The target is a bacterial DUF4258 domain-containing protein, possibly a single domain of it.

Target sequence: MIRYDPHAFFQINRREILTSLVEETIANPDKIETKGNKCSFLKCYPERRKMLRVVTREDDHEYVITAYFDRRKPCG

Starting nanobody, numbered sequentially along the chain, as the target is: QVQLQESGGGLVQPGGSLRLSCAASGSIEKIVFMGWYRQPPGKQREWVATILQSGPIYYADSVKGRFAISRDNAKNTVYLQMNDLKPEDTAVYYCNALRNSRMSWGQGTQVTVSS

Predicted complex (target, then binder):
Amino acid sequence: MIRYDPHAFFQINRREILTSLVEETIANPDKIETKGNKCSFLKCYPERRKMLRVVTREDDHEYVITAYFDRRKPCG
Amino acid sequence: QVQLQESGGGLVQPGGSLRLSCAASGSIEKIVFMGWYRQPPGKQREWVATILQSGPIYYADSVKGRFAISRDNAKNTVYLQMNDLKPEDTAVYYCNALRNSRMSWGQGTQVTVSS
């Protein structure tokens, strides 16, 4: 089951990101990046013209640390 | 490394059913998820379904209600039950698995839905 850090849940809600998009991005990523103890799942949402970045623990890809649409990574 | 072997593809009439299998072997501990993609003739590969190691299941909209993914952990095998098949479901179906932030792919199995 995908679990959310309490701070991550607050930020995702504040950013108006549906958890369904977060979970879809983990389930069907366009790109996966690893840095240190974190893993990022990235997926293009053409309707939004942006990449959604979902950050998880590297040792637990079902534990979400944060998620946001990365304005530095347009797609479309 | 994870090795994946698909089976169960074939020729079927519209409205028919097939069950695909994908057996995982090799370094299978800590697989994060397994799933299915398909590549229709002349088109890009598209996502079909994913099952996470902890159990949650996700489907592409085009197959919801017709396809069912499941897993047998004892056999390290995932299945794709495909019902009410349509000509547009014709594709090479690929199994995938995520382990250690690395995606592994099978070689694919052909599904042809034709009268």
């Amino acid at each position: 089951m995908i679990r959310y850090d309490p701070h991550a849940f607050f930020q995702i809600n504040r950013r108006e990101i549906l958890t369904s998009l977060v979970e879809e991005t983990i389930a069907n990523p366009d790109k996966i990046e690893t840095k240190g103890n974190k893993c990022s799942f990235l997926k293009c949402y053409p309707e939004r013209r942006k990449m959604l970045r979902v950050v998880t623990r590297e040792d637990d890809h079902e534990y979400v640390i944060t998620a946001y649409f990365d304005r530095r990574k347009p797609c479309g | 490394q994870v090795q994946l072997q698909e089976s169960g593809g074939g020729l079927v009439q519209p409205g028919g059913s097939l069950r695909l299998s994908c057996a995982a072997s090799g370094s299978i501990e800590k697989i994060v998820f397994m799933g299915w993609y398909r590549q229709p003739p002349g088109k890009q590969r598209e996502w079909v379904a994913t099952i996470l190691q902890s159990g949650p299941i996700y489907y592409a909209d085009s197959v919801k209600g017709r396809f069912a993914i499941s897993r047998d952990n004892a056999k390290n095998t995932v299945y794709l039950q495909m019902n009410d098949l349509k000509p547009e479901d014709t594709a090479v179906y690929y199994c995938n698995a995520l382990r250690n932030s690395r995606m592994s792919w099978g070689q694919g199995t052909q599904v042809t839905v034709s009268s």

All structures and outcomes here reflect how a prediction model sees the interface, and none comes from an experiment.

The first mutant is N100G, in the binder's CDR3, where Asn100 has no steady contact with the target. The swap is computed to be favorable, and this mutant becomes the working design. Gly100 grazes target His61, and binder Phe33 now rests against target Pro29. Glycine has no side chain and allows unusual backbone angles, which may help the loop settle.

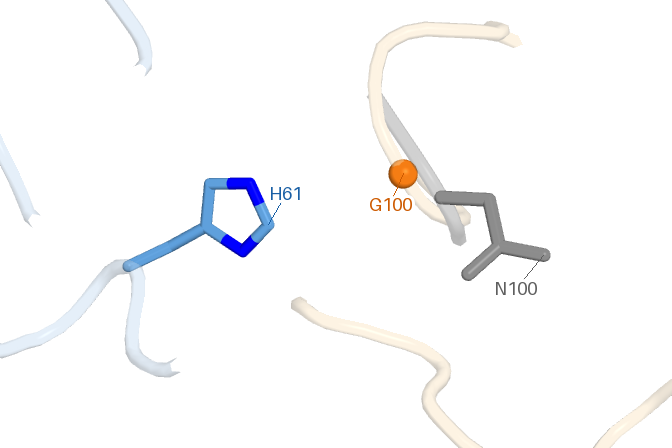
N100G near target His61, with the old side chain in gray, the new one in orange and target residues in blue. Dashes in these pictures mark polar contacts in a single prediction; the description keeps to bonds found in a majority of the models.

Next door, S101D replaces a serine that by now only brushes the target's strand residues Ile32 and Thr34. By the model, this mutant is more likely to bind, so the swap stays. Asp101 lies against both residues and hydrogen-bonds to Thr34. Its carboxylate suits a hydroxyl partner, though that bond need not be the cause of the gain.

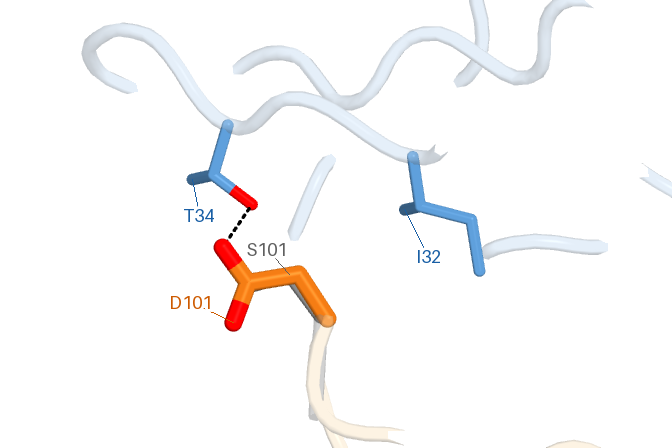
S101D with target Ile32 and Thr34.

In CDR2, P56I removes a proline that sits against target Met1. The swap is computed to be strongly unfavorable and is dropped. The model cannot place this binder with confidence, so there are no new contacts to read. Perhaps a larger hydrocarbon side chain fits poorly beside the target's N-terminus.

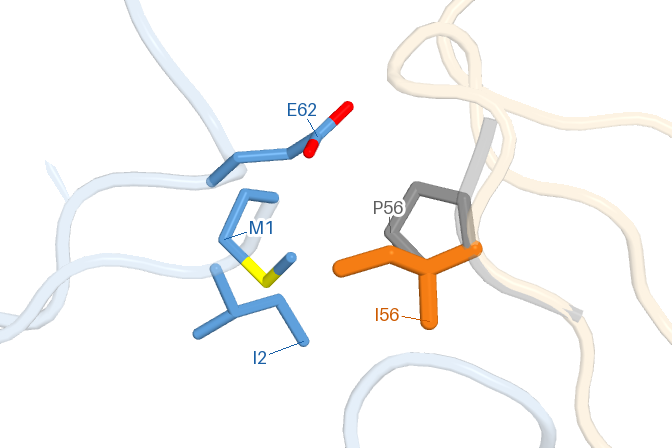
P56I, overlaid on the earlier pose, with target Met1, Ile2 and Glu62.

Binder Ser54, also in CDR2, hydrogen-bonds to the backbone of target Met1 and engages target Glu62 through both its side chain and its backbone. S54T makes the mutant far less likely to bind, by the model, and no reliable complex emerges. Threonine keeps the hydroxyl, so its extra methyl group plausibly crowds a closely fitted network.

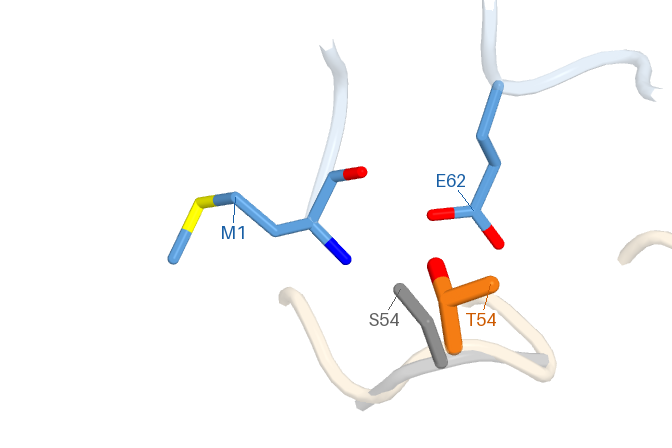
S54T, overlaid on the earlier pose, with target Met1 and Glu62.

Q53N/S54W changes the same serine along with binder Gln53, which lightly touches target Glu62. The pair is computed to be highly unfavorable, with no dependable binding pose. Tryptophan is bulky and lacks serine's hydroxyl, making it the natural suspect, but the two swaps are not separated here.

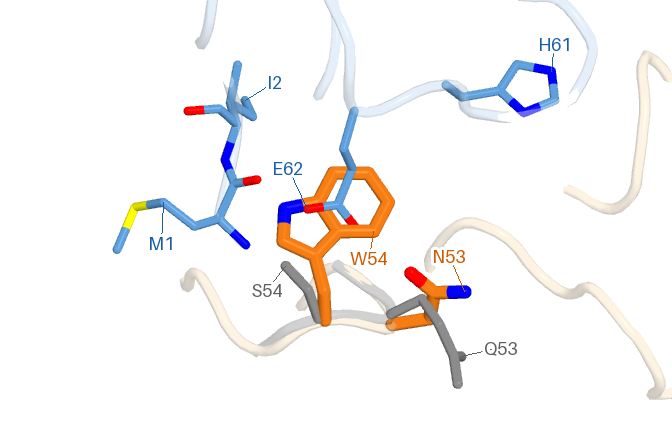
Q53N/S54W, overlaid on the earlier pose, with target Met1, Ile2, His61 and Glu62.

Back in CDR3, G100V replaces the glycine that grazes target His61. The model rates this mutant much less likely to bind and cannot settle on a placement. Valine branches close to the backbone, so it may deny the loop the room or the shape that glycine permits.

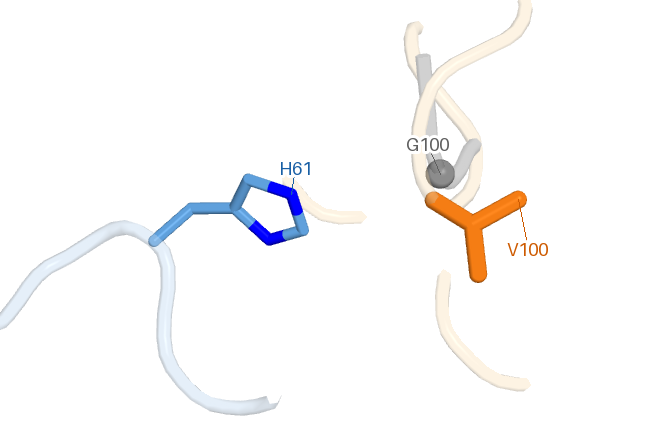
G100V, overlaid on the earlier pose, with target His61.

S54D puts aspartate in place of the serine linking target Met1 and Glu62. This is computed to be very unfavorable, and the pose becomes uncertain. A charged aspartate side chain cannot donate a hydrogen bond as serine does, and it would probably repel the nearby Glu62.

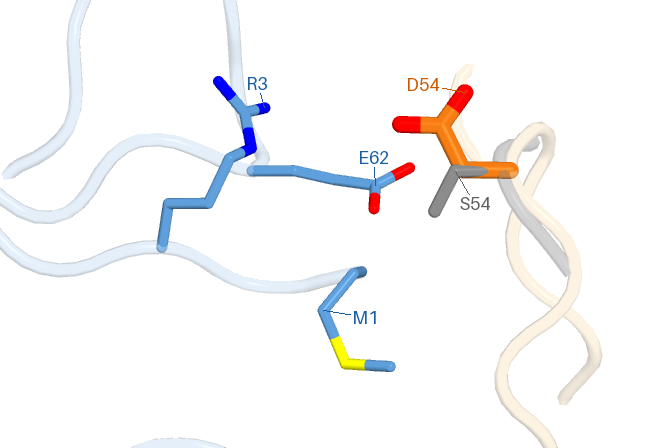
S54D, overlaid on the earlier pose, with target Met1, Arg3 and Glu62.

Leu52, in the binder's CDR2, nestles against target Ile2 and Glu62. With L52Y, binding becomes far less likely by the model, which finds no convincing arrangement of the two proteins. A long, rigid ring tipped with a hydroxyl may be too much for the space leucine fills.

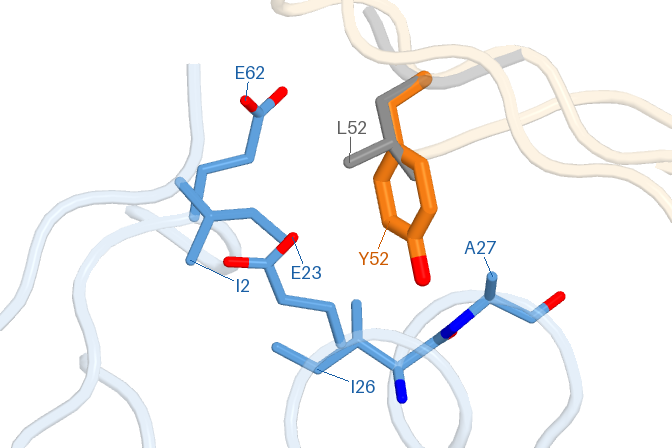
L52Y, overlaid on the earlier pose, with target Ile2, Glu23, Ile26, Ala27 and Glu62.

L52F/G100S alters that leucine together with the glycine beside target His61. The combination is computed to be strongly unfavorable, although a pose survives. Phe52 trades target Ile2 for Ile26 and Ala27 while keeping Glu62, and the backbone of Ser100 hydrogen-bonds to His61. Meanwhile, binder Phe33 leaves target Pro29, and binder Ser54 loses its backbone bond to Glu62. The binder appears to shift, and either swap could be responsible.

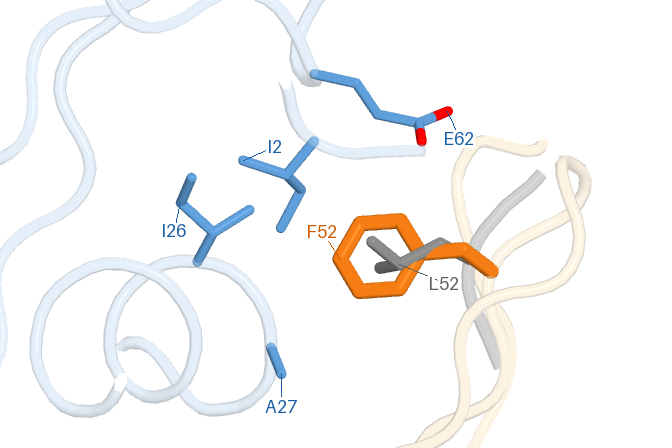
L52F with target Ile2, Ile26, Ala27 and Glu62.

V32Y/G100T changes two binder residues near target His61: Val32 of CDR1, which leans on it, and Gly100, which skims it. By the model, the mutant is much less likely to bind, and it has no trustworthy pose. Both swaps add bulk, and threonine branches as valine does, so crowding at either position could explain the loss.

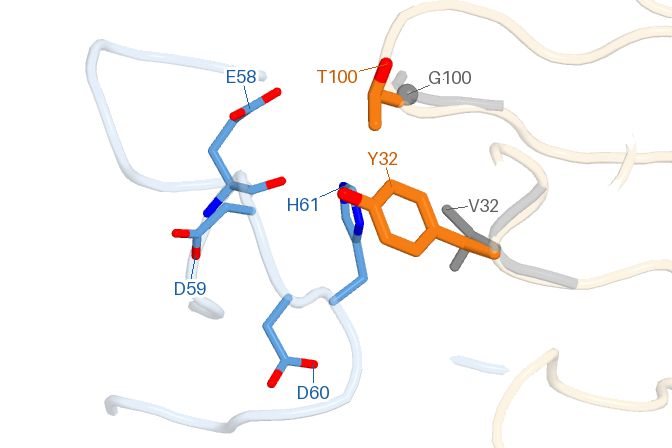
V32Y/G100T, overlaid on the earlier pose, with target Glu58, Asp59, Asp60 and His61.

L52V shortens the side chain lying against target Ile2 and Glu62. The computed effect is sharply unfavorable, leaving the binder without a clear placement. Valine is hydrophobic too, which suggests that this spot also depends on leucine's reach and shape.

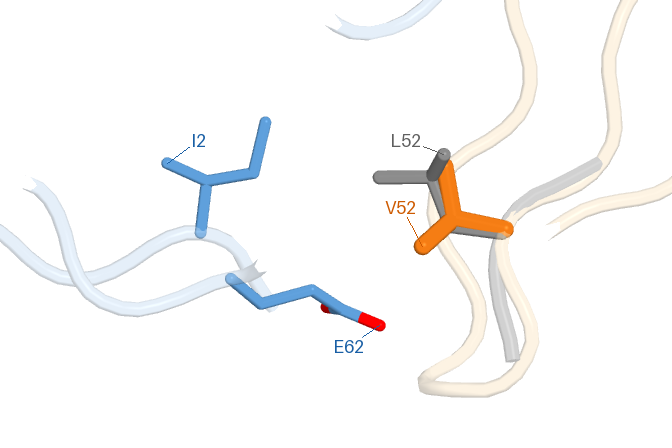
L52V, overlaid on the earlier pose, with target Ile2 and Glu62.

L52T/S54Y replaces both that leucine and the serine bonded to target Met1 and Glu62. The model finds this mutant far less likely to bind and offers no credible complex. Threonine is short like valine, and tyrosine is much larger than serine, so both swaps may contribute.

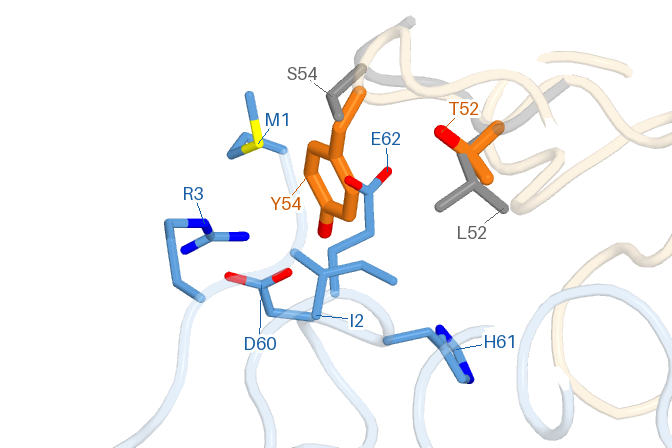
L52T/S54Y, overlaid on the earlier pose, with target Met1, Ile2, His61 and Glu62.

At the far end of CDR2, binder Tyr58 lies on the target's helix at Glu23 and Ala27 and hydrogen-bonds to Glu23. Y58L is computed to be heavily unfavorable. Leu58 still touches both residues, but the hydrogen bond is gone. The hydroxyl, the broad ring or both seem to matter here.

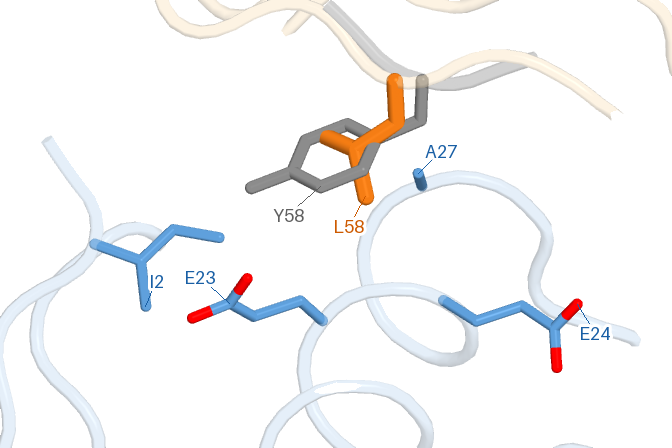
Y58L with target Ile2, Glu23, Glu24 and Ala27.

Q53K replaces the CDR2 glutamine that makes slight contact with target Glu62. This mutant is more likely to bind, by the model, and takes over as the working design. Lys53 hydrogen-bonds to Glu62 through its backbone. A positive charge may also suit this acidic neighborhood, although no salt bridge is seen.

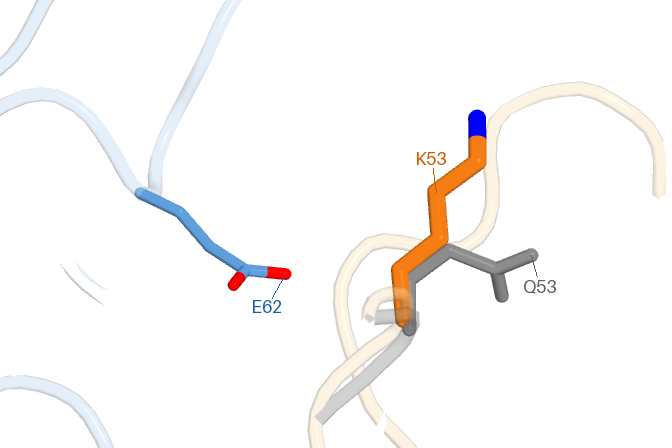
Q53K with target Glu62.

Now L52F comes alone, again replacing the leucine against target Ile2 and Glu62. It is computed to be unfavorable, and leucine stays. Phe52 keeps both partners and adds Ile26 and Ala27, while binder Tyr37, Trp47 and Tyr58 gain packing against target Asn28, Glu24 and Ile2, respectively. However, binder Lys53 and Ser54 lose their backbone bonds to Glu62, and binder Phe33 parts from target Pro29. The extra packing apparently does not repay those losses.

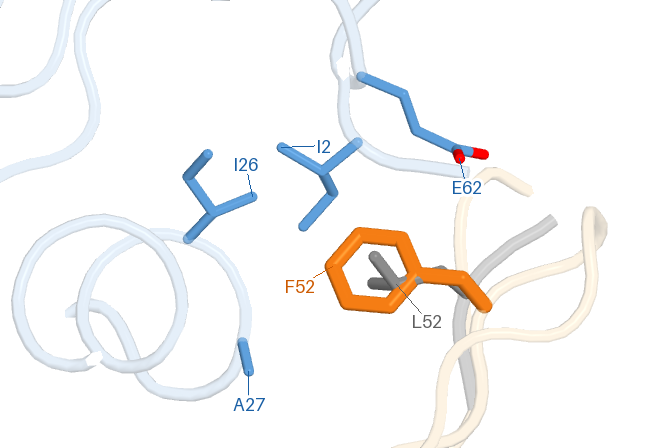
The single swap L52F with target Ile2, Ile26, Ala27 and Glu62.

In CDR3, binder Leu98 covers the target's hydrophobic strand residues Ile32 and Phe41. L98P leaves the mutant much less likely to bind, by the model, with its position on the target unresolved. Proline has less reach, lacks a backbone NH and restricts the chain, so it may spoil both the packing and the loop's shape.

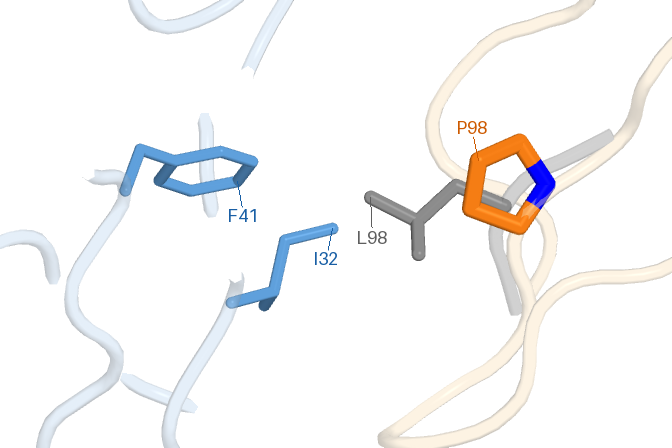
L98P, overlaid on the earlier pose, with target Ile32 and Phe41.

P56T returns to the proline resting on target Met1. The swap is computed to be about neutral and is not carried forward. Thr56 hydrogen-bonds to the Met1 backbone, and binder Tyr37 and Tyr58 gain packing against target Asn28 and Ile2, respectively. Proline's ring is thus dispensable, and isoleucine's trouble may be its greater size or its lack of a hydroxyl.

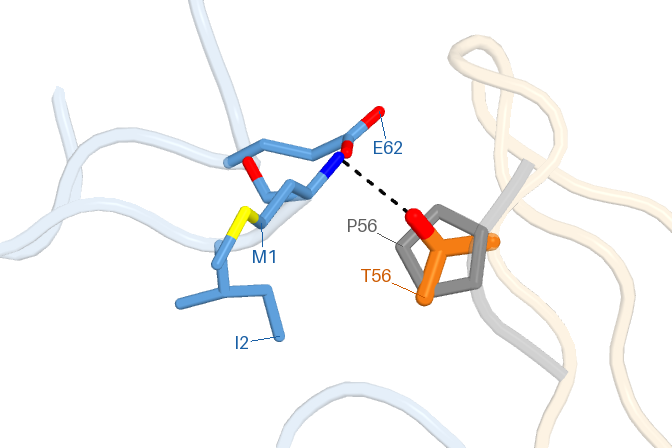
P56T with target Met1, Ile2 and Glu62.

V32S/F33K changes adjacent CDR1 residues, the valine against target His61 and the phenylalanine against target Pro29. The pair is computed to be favorable and joins the working design. Ser32 stays against His61 and hydrogen-bonds to it, while Lys33 keeps the Pro29 contact and bonds to the backbone of target Ala27. Binder Leu98 now reaches His61 too. Adding polar bonds without giving up packing probably helps, but neither swap can be credited alone.

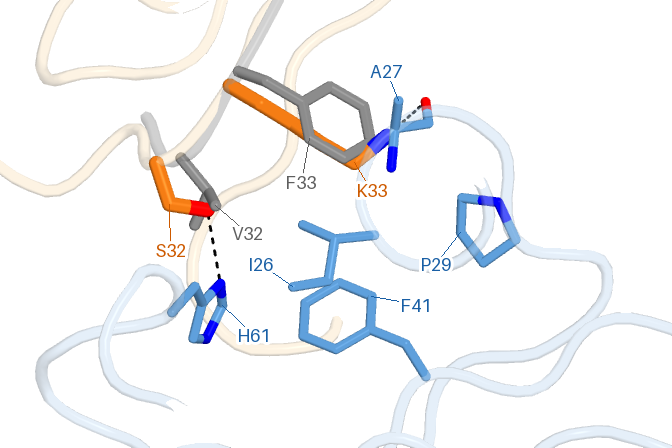
V32S/F33K with target Ile26, Ala27, Pro29, Phe41 and His61.

D101G removes the CDR3 side chain that touches and hydrogen-bonds to target Thr34. By the model, the mutant is about as likely to bind as before, so aspartate remains. Gly101 only brushes target Ile32, Thr34 and His61. The Thr34 bond seems nonessential, and the contacts do not explain why glycine matches aspartate when serine fell short earlier.

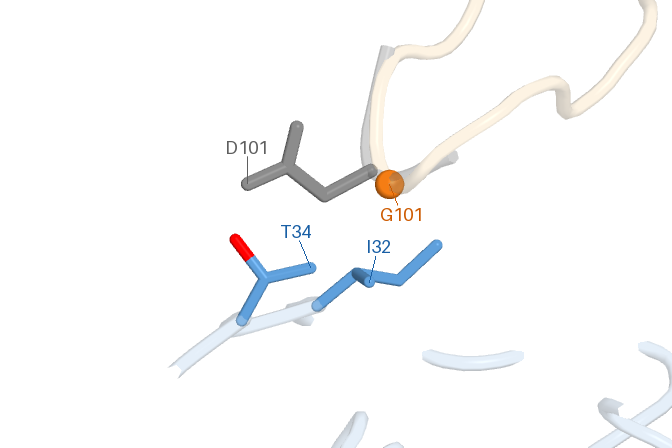
D101G with target Ile32 and Thr34.

The best design overall carries V32S/F33K/Q53K/N100G/S101D. By the model, it is far more likely to bind than the starting nanobody, and its interface is predicted with confidence.

Final sequence: QVQLQESGGGLVQPGGSLRLSCAASGSIEKISKMGWYRQPPGKQREWVATILKSGPIYYADSVKGRFAISRDNAKNTVYLQMNDLKPEDTAVYYCNALRGDRMSWGQGTQVTVSS

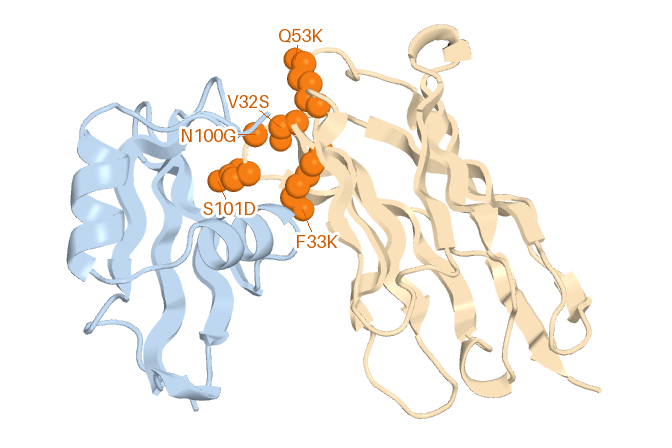
The final complex, with the target in pale blue, the binder in pale orange and the side chains changed from the start as orange spheres.

The predictions favor a closely fitted CDR2. Binder position 52 does best with leucine, which meets target Ile2, Ile26 and Glu62, and position 54 with serine, bonded to target Met1 and Glu62. Lysine is preferred at binder position 53, proline or threonine at 56, and tyrosine at 58, facing target Glu23 and Ala27.

Elsewhere on the binder, the model favors Ser32 and Lys33 as a pair, hydrogen-bonding to target His61 and Ala27. It also favors hydrophobic Leu98 over target Ile32 and Phe41, and glycine at 100, while aspartate and glycine serve about equally at 101. Binder Tyr37 and Trp47 contact target Asn28, and binder Thr50 bonds to target Ala27, but these three are never varied.

The predictions argue against aromatic or shorter residues at binder position 52, added bulk or negative charge at 54, isoleucine at 56, leucine at 58, proline at 98 and branching at 100. Extra contacts are not enough on their own, since the mutants that gain them while losing backbone bonds to target Glu62 are computed to be less likely to bind.